A nanobody against a CD-NTase-associated protein 16 NUDIX domain

The target was the CD-NTase-associated protein 16 NUDIX domain-containing protein from Pseudonocardiaceae.

Target sequence: MKEVWGDTVRTRSPVRISFSALLRVVDDDRYVLFASRTRPGACGPPGGVFKYFAPAARILESLEFQQERIGVQPERARWDLRGLLPASAVREVQKWFLTGAYRETATECLRRELHEELHEVGLAHLAPQASSLAFSHVRTVVEGPHPVHGRPYWQLRRFEVYDMVTDSGDALRLRARLAACGRDDAYPDVISANWDDIAHGRLGKALIAPPSSFLLGPTRLAPDVPPLR

Starting nanobody, numbered sequentially along the chain: EVQLVESGGGLVQPGGSLRLSCAASGYPFSSLVIGWYRQAPGKGREFVAAIFPRGSTYYADSVKGRFTISRDNSKNTVYLQMNSLRAEDTAVYYCAALDVRDFDKDYWGQGTQVTVSS

Predicted complex (target, then binder):
């Protein structure tokens, strides 16, 4: 597998990194998104940031990885592969990530994230079905390191996009239920968005997270937006 | 939660020195990554220097060898010692806590003006 190595821009600024898995659920050219619990009024693909296991803490410490804190409540982001690194360590953290050592696989990440998110969007009865799902890789997008307008850091983000493998009755049923819920006003936290909605970054009053573009293809279609007030 | 206050700016001749201070409160200081940034009129903010909790320091190429970032955990303060100042160093200097975010909000100080002129 070839990642983008030749486009690394030299920088001396600290780099914010995040490594995420995103789940693509599509039916009739419409994509399932979930309302965000952390950004009211926003939505994005199911999925989230990979977690690392305790043995990796020493590896990441040697690279001076500083896990990102969300205000004064850092426990919710514990073990997330999201945080700050010296620019000189960015290549090594990516090499470590590609080994798979002492971190979630994409399958483990997506199962955990989907289980949690089904509870959050009012589909808790479907959450046990997430624990047996398999996924197939669609694409990986690595953005950066680039300066971020208005921010004190450069940023590198890795997005791994996956389809749900529907080789069992439970997986097929879950996929169908998610697509149906996205079209059903009874489930306001499950959103059905087409290409234009994602490209324009909104559906009605909901703002769509710009990385949702990676469900469509390898290119970001909208810039990141500042937090809503 | 995190509050940052810069001080120590002023007018200085080329070749002179200044020491900027960044006092932090509202969060455990010893665990913060603190950076200095500067913004000249009509330009974007640019990275100057950063110090990590374990004491490692990083510098923009334009200031390396002339500026030194340091921290004093007993005073919750990060310093930027600026030597051999040049006219191109004229800017508002900001400190930031780089590894703490509240939602998508970053934490900046209000800035301190440094002017290098004859």
């Amino acid at each position: 597998m070839k990642e983008v190595w030749g486009d690394t821009v030299r920088t001396r600024s600290p780099v914010r990194i995040s490594f995420s898995a995103l789940l693509r659920v599509v039916d009739d050219d419409r994509y399932v998104l979930f309302a965000s619990r952390t950004r009211p009024g926003a939505c994005g693909p199911p999925g989230g940031v990979f977690k690392y296991f305790a043995p990796a803490a020493r590896i990441l410490e040697s690279l001076e990885f500083q896990q990102e804190r969300i205000g004064v409540q850092p426990e919710r982001a514990r073990w997330d592969l999201r945080g700050l690194l010296p620019a000189s360590a960015v290549r090594e953290v990516q090499k470590w990530f590609l080994t798979g050592a002492y971190r979630e696989t994409a399958t483990e990440c997506l199962r955990r994230e989907l289980h949690e998110e089904l509870h959050e969007v009012g589909l808790a009865h479907l959450a046990p079905q997430a624990s047996s799902l398999a996924f197939s890789h669609v694409r990986t997008v690595v953005e950066g390191p680039h300066p971020v307008h208005g921010r004190p850091y450069w940023q590198l983000r890795r997005f791994e996009v996956y389809d749900m493998v529907t080789d069992s009755g439970d997986a097929l049923r879950l996929r169908a239920r998610l697509a149906a819920c996205g079209r059903d006003d009874a489930y306001p936290d499950v959103i059905s968005a087409n290409w234009d909605d994602i490209a324009h970054g909104r559906l009605g009053k909901a703002l769509i997270a710009p990385p949702s573009s990676f469900l469509l293809g390898p290119t970001r279609l909208a810039p990141d937006v500042p937090p809503l007030r | 939660e995190v509050q940052l206050v810069e001080s120590g700016g002023g007018l200085v001749q080329p070749g002179g020195s200044l020491r900027l201070s960044c006092a932090a409160s509202g969060y455990p200081f010893s665990s913060l990554v603190i950076g200095w940034y500067r913004q000249a009129p009509g330009k974007g903010r640019e990275f100057v220097a950063a110090i990590f909790p374990r004491g490692s320091t990083y510098y923009a190429d334009s200031v390396k060898g002339r500026f030194t970032i340091s921290r004093d955990n007993s005073k919750n303060t990060v310093y930027l010692q600026m030597n051999s100042l040049r006219a191109e160093d004229t800017a508002v200097y900001y400190c930031a806590a780089l590894d703490v975010r509240d939602f998508d909000k970053d934490y900046w100080g209000q800035g301190t003006q440094v002017t290098v002129s004859s």

No experiments lie behind these structures or binding outcomes; all are computed predictions.

The first variant, Tyr58Phe + Asp106His, was predicted to bind better than the starting nanobody and became the current lead. In CDR2, removing the hydroxyl at 58 cost a hydrogen bond to target Glu64, while the ring stayed against Pro86. In CDR3, His106 gave up the aspartate's salt bridge with target Arg151, instead lying against Arg151 and Pro152 and hydrogen bonding to the Gly150 backbone. The pose also shifted, so neither mutation could be credited alone.

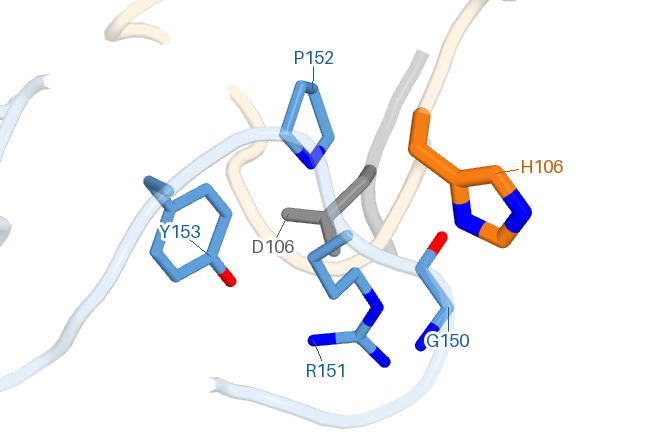
Asp106His beside target Gly150, Arg151 and Pro152, with the old side chain gray, the new one orange and target residues blue. Each close-up shows one of several predicted models, with close polar atoms joined by dashes; a bond that most other predictions lack is treated as absent in the text.

Phe52Tyr, in CDR2, was predicted to be severely damaging. The phenylalanine had nestled among target Pro14, Glu64, Gln66, Leu85 and Pro86, but with tyrosine no reliable complex emerged. The added hydroxyl may have lacked room or a partner in this partly hydrophobic site.

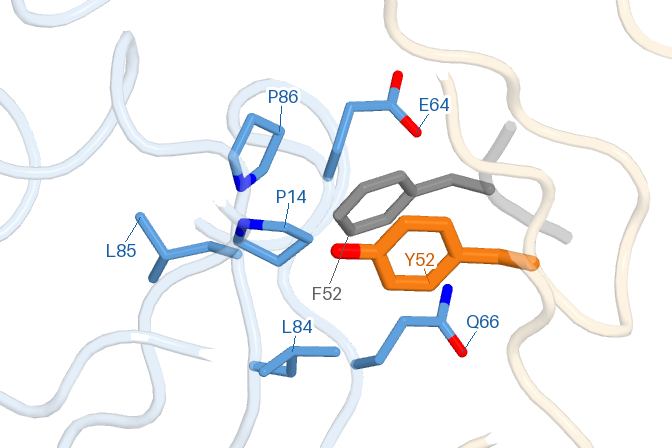
Phe52Tyr among target Pro14, Glu64, Gln66, Leu85 and Pro86.

With Arg54Tyr + Val100Ala, predicted binding was greatly reduced. Arg54 in CDR2 had formed a salt bridge with target Glu61, whereas tyrosine only grazed Gln66. Ala100 in CDR3 kept the backbone hydrogen bond to target Arg69 but lost valine's packing on Gln66. Binder Phe52 also lost contact with target Pro14, Glu64 and Leu85. The missing charge, the smaller side chain or both could have been responsible.

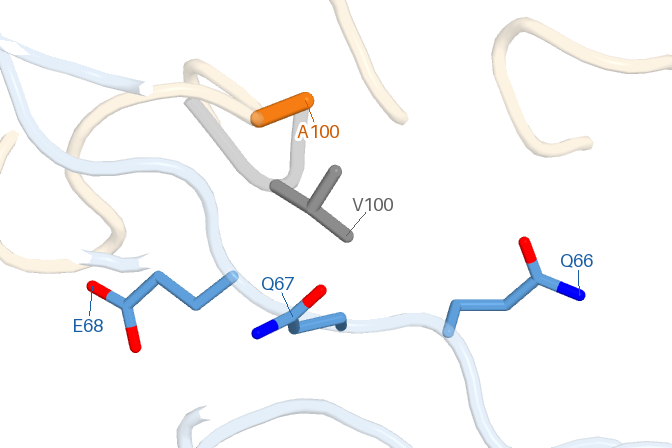
Val100Ala near target Gln66, Gln67 and Glu68.

The predicted effect of Phe58Met was negative. Methionine retained the contact with target Pro86 and also reached Ser13, Pro14 and Ala87, so lost contacts did not explain the result. A rigid, flat ring may suit the proline surface better than a flexible chain.

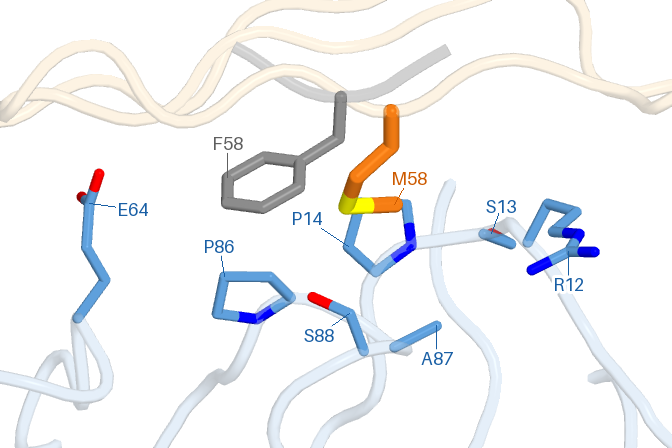
Phe58Met near target Ser13, Pro14, Pro86 and Ala87.

Phe52Trp + Arg54Lys was predicted to be advantageous, and both mutations joined the current lead. Trp52 still lay against target Pro14, Leu85 and Pro86, now reached Leu84, and hydrogen bonded to the Glu64 backbone. Its indole offers a broad hydrophobic face and a donor placed differently from tyrosine's hydroxyl, which may explain why this ring fitted. Lys54, meanwhile, only brushed target Glu61, without arginine's salt bridge.

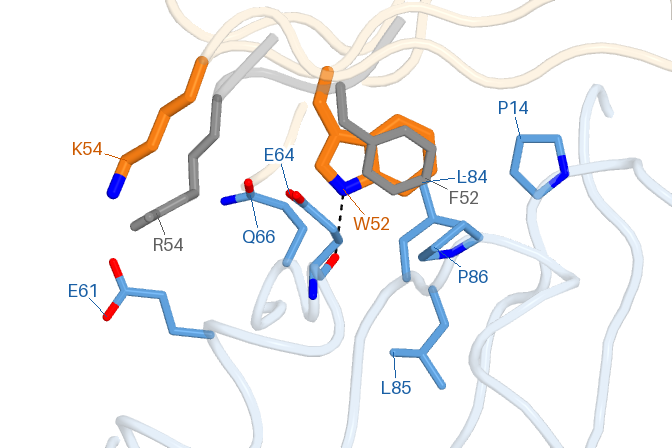
Phe52Trp + Arg54Lys with target Pro14, Glu61, Glu64, Leu84 and Leu85.

Asp104Glu + His106Gln, both in CDR3, left predicted binding essentially unchanged and was not adopted. Glu104 preserved the aspartate's salt bridges with target Arg16 and Arg151. Gln106 still rested on target Arg151 and Pro152 but lacked histidine's hydrogen bonds to Gly150 and Arg151. Keeping the charge and the packing was apparently enough.

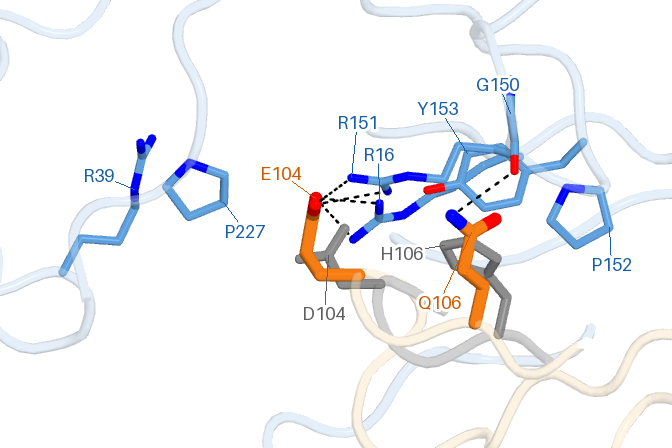
Asp104Glu + His106Gln near target Arg16, Gly150, Arg151 and Pro152.

Ala50Gln + Phe103Arg was predicted to bind far worse than the current lead. Ala50 in CDR2 had hardly touched target Pro14, and glutamine added a hydrogen bond to the Arg12 backbone. Phe103 in CDR3 had lain across target Arg16, Glu68, Gly83 and Leu84. Arginine bridged to Glu68 and hydrogen bonded to Tyr153, but left Gly83 and Leu84 and brought positive charge close to Arg16. The pose moved, and framework Tyr37 lost its hold on target Pro152. The new polar bonds probably could not offset the lost packing and the repulsion.

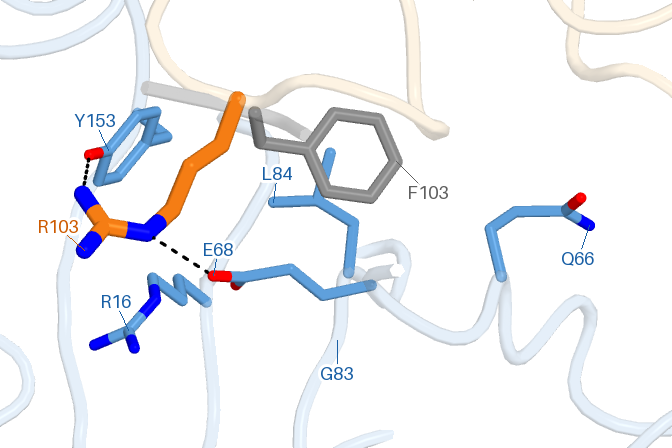
Phe103Arg among target Arg16, Glu68, Gly83, Leu84 and Tyr153.

For Phe58Met + Leu98Trp, the predicted effect was strongly negative. Met58 met target Pro14 instead of Glu64 and Pro86. In CDR3, Trp98 kept leucine's contacts with target Leu84 and Pro152 but lost Tyr153. As the pose shifted, binder His106 and Trp108 lost hydrogen bonds to target Arg151 and Gly150, respectively. Methionine had already been unfavorable in an earlier lead, and tryptophan's bulk may have added to the harm.

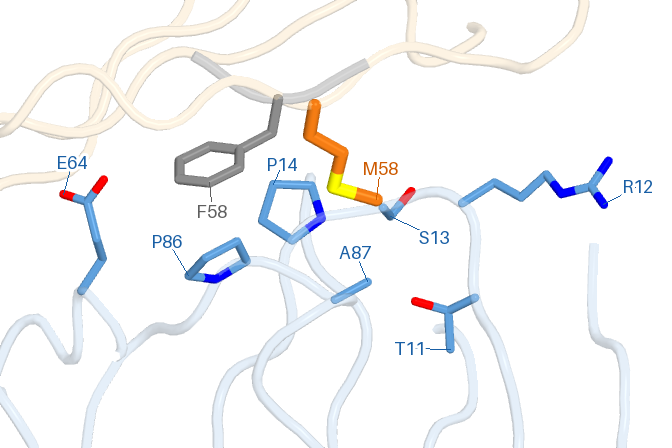
Phe58Met near target Pro14, Glu64 and Pro86.

Ala50Glu + Tyr59Arg, both in CDR2, was predicted to be highly deleterious. Glu50 only skimmed target Arg12, Pro14 and Pro86, and Arg59 made no lasting contact where tyrosine had grazed Arg12. The binder again shifted, separating its Val33 from target Leu84 and its Tyr37 from Pro152. The same losses had accompanied glutamine at 50, hinting that a longer polar side chain there unseats the binder, although neither substitution was tried alone.

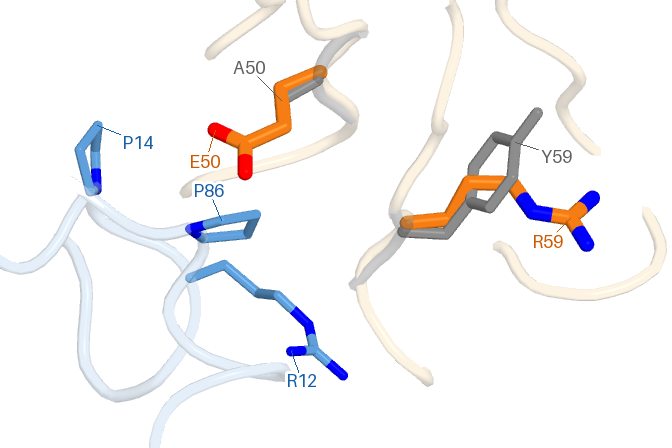
Ala50Glu + Tyr59Arg near target Arg12, Pro14 and Pro86, with the old binder laid onto the new pose.

Val100Thr + Asp104Glu was predicted to be neutral, so the current lead stayed. Threonine, similar in shape to valine, kept the packing on target Gln66. Glu104 retained the salt bridge with target Arg16 but not Arg151, while binder Lys54 gained one with target Glu61. These small exchanges may have balanced out.

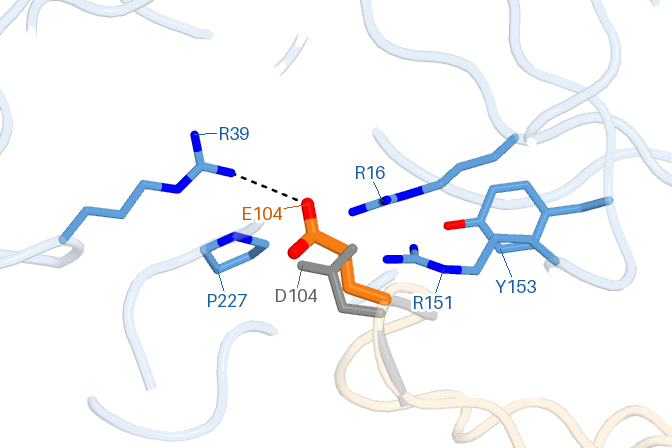
Asp104Glu near target Arg16, Arg39 and Arg151.

Predicted binding fell sharply with Trp52Asp + Arg101Ser, which yielded no dependable pose. Aspartate replaced the ring that had covered target Pro14, Leu84, Leu85 and Pro86 with a small side chain carrying the same charge as nearby Glu64. Arg101 in CDR3 had bonded to target Arg69 through its backbone, which serine could in principle also do. Position 52 was therefore the likelier cause.

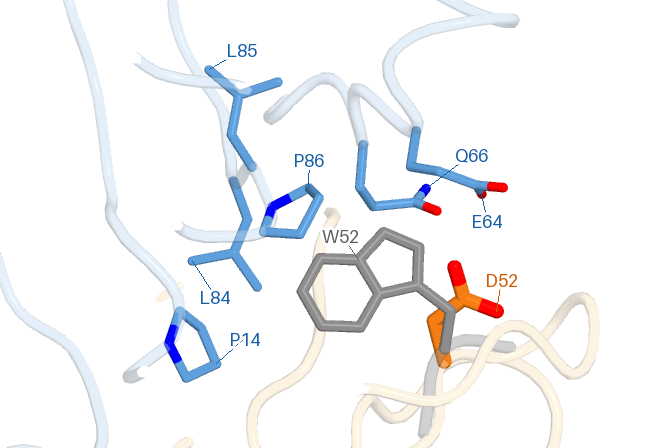
Trp52Asp among target Pro14, Glu64, Leu84, Leu85 and Pro86, with the variant laid onto the earlier design's pose.

Phe58Leu + Arg101Met was predicted to bind much worse. Leu58 left target Glu64 and Pro86 for Arg12, Ser13 and Pro14. Met101 kept the backbone bond to target Arg69 and added packing on Glu68, but binder Asp104 lost its salt bridges with target Arg16 and Arg151. The result fitted a preference for a ring at 58, though disturbance of CDR3 could also explain it.

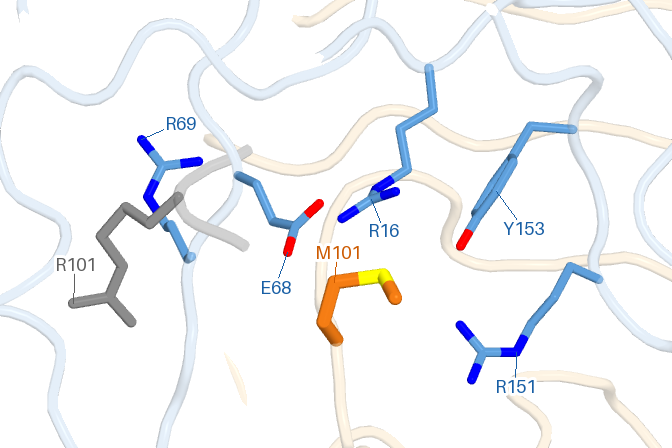
Arg101Met near target Arg16, Glu68, Arg69 and Arg151, with the old binder laid onto the new pose.

Lys54Arg improved predicted binding and was carried into the current lead. Where lysine had only brushed target Glu61, arginine formed a salt bridge with Glu64, perhaps helped by its longer reach and broad charged group. Framework residues 45 to 47 gained contacts with target Arg10 and Thr11, although binder Trp52 lost target Pro86 and binder Asp61 lost its bridge to target Arg12. Because restoring arginine helped, the earlier predicted gain from Phe52Trp + Arg54Lys could now be traced to tryptophan.

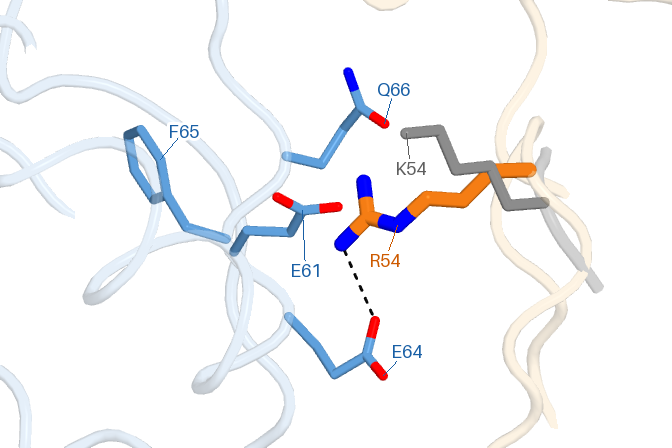
Lys54Arg beside target Glu61 and Glu64.

Arg54Phe + Leu98Tyr was predicted to be very damaging, and no credible complex was obtained. Phenylalanine could not supply the salt bridge to target Glu64, and tyrosine put a bulkier ring where leucine had fitted against target Leu84, Pro152 and Tyr153. Both echoed earlier unfavorable aromatic substitutions, but their contributions could not be separated.

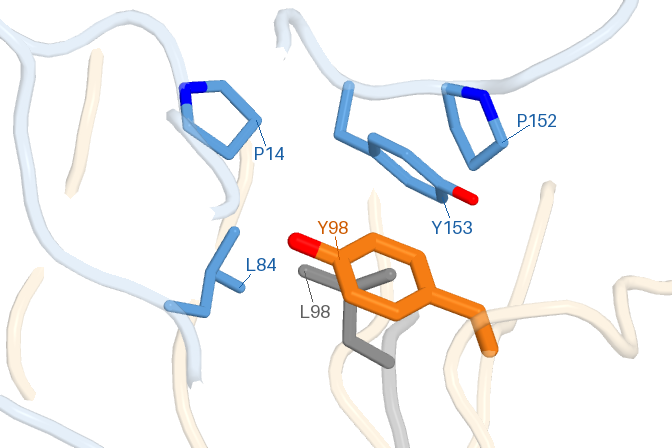
Leu98Tyr near target Leu84, Pro152 and Tyr153.

The best design overall carried Phe52Trp + Tyr58Phe + Asp106His, with the original Arg54 restored. It was predicted to bind far better than the starting nanobody, and its interface was modelled with confidence.

Final sequence: EVQLVESGGGLVQPGGSLRLSCAASGYPFSSLVIGWYRQAPGKGREFVAAIWPRGSTFYADSVKGRFTISRDNSKNTVYLQMNSLRAEDTAVYYCAALDVRDFDKHYWGQGTQVTVSS

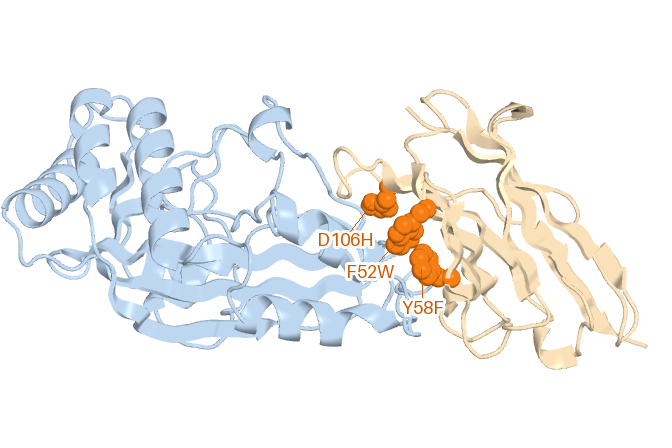
The whole final complex, with the target pale blue, the binder pale orange and side chains that differ from the start as orange spheres.

The predictions favor a binder that covers the target's hydrophobic patches closely: tryptophan at 52 against Pro14, Leu84 and Leu85, phenylalanine at 58 on Pro86, and Leu98 and Phe103 around Leu84. Around this core they favor Arg54 facing target Glu61 and Glu64, valine or threonine at 100 against Gln66, and an acidic residue at 104 facing the Arg16, Arg39 and Arg151 cluster. Histidine or glutamine at 106 suits the target's Gly150 to Pro152 loop, which framework Tyr37 and Trp108 also hold.

The clearest things to avoid, on these predictions, are tyrosine at 52 and methionine at 58, with lysine a weaker choice than arginine at 54. Tested only in paired mutations, but also suspect, are aspartate at 52, leucine at 58, aromatic rings at 54 or 98, long polar side chains at 50 and a positive charge at 103.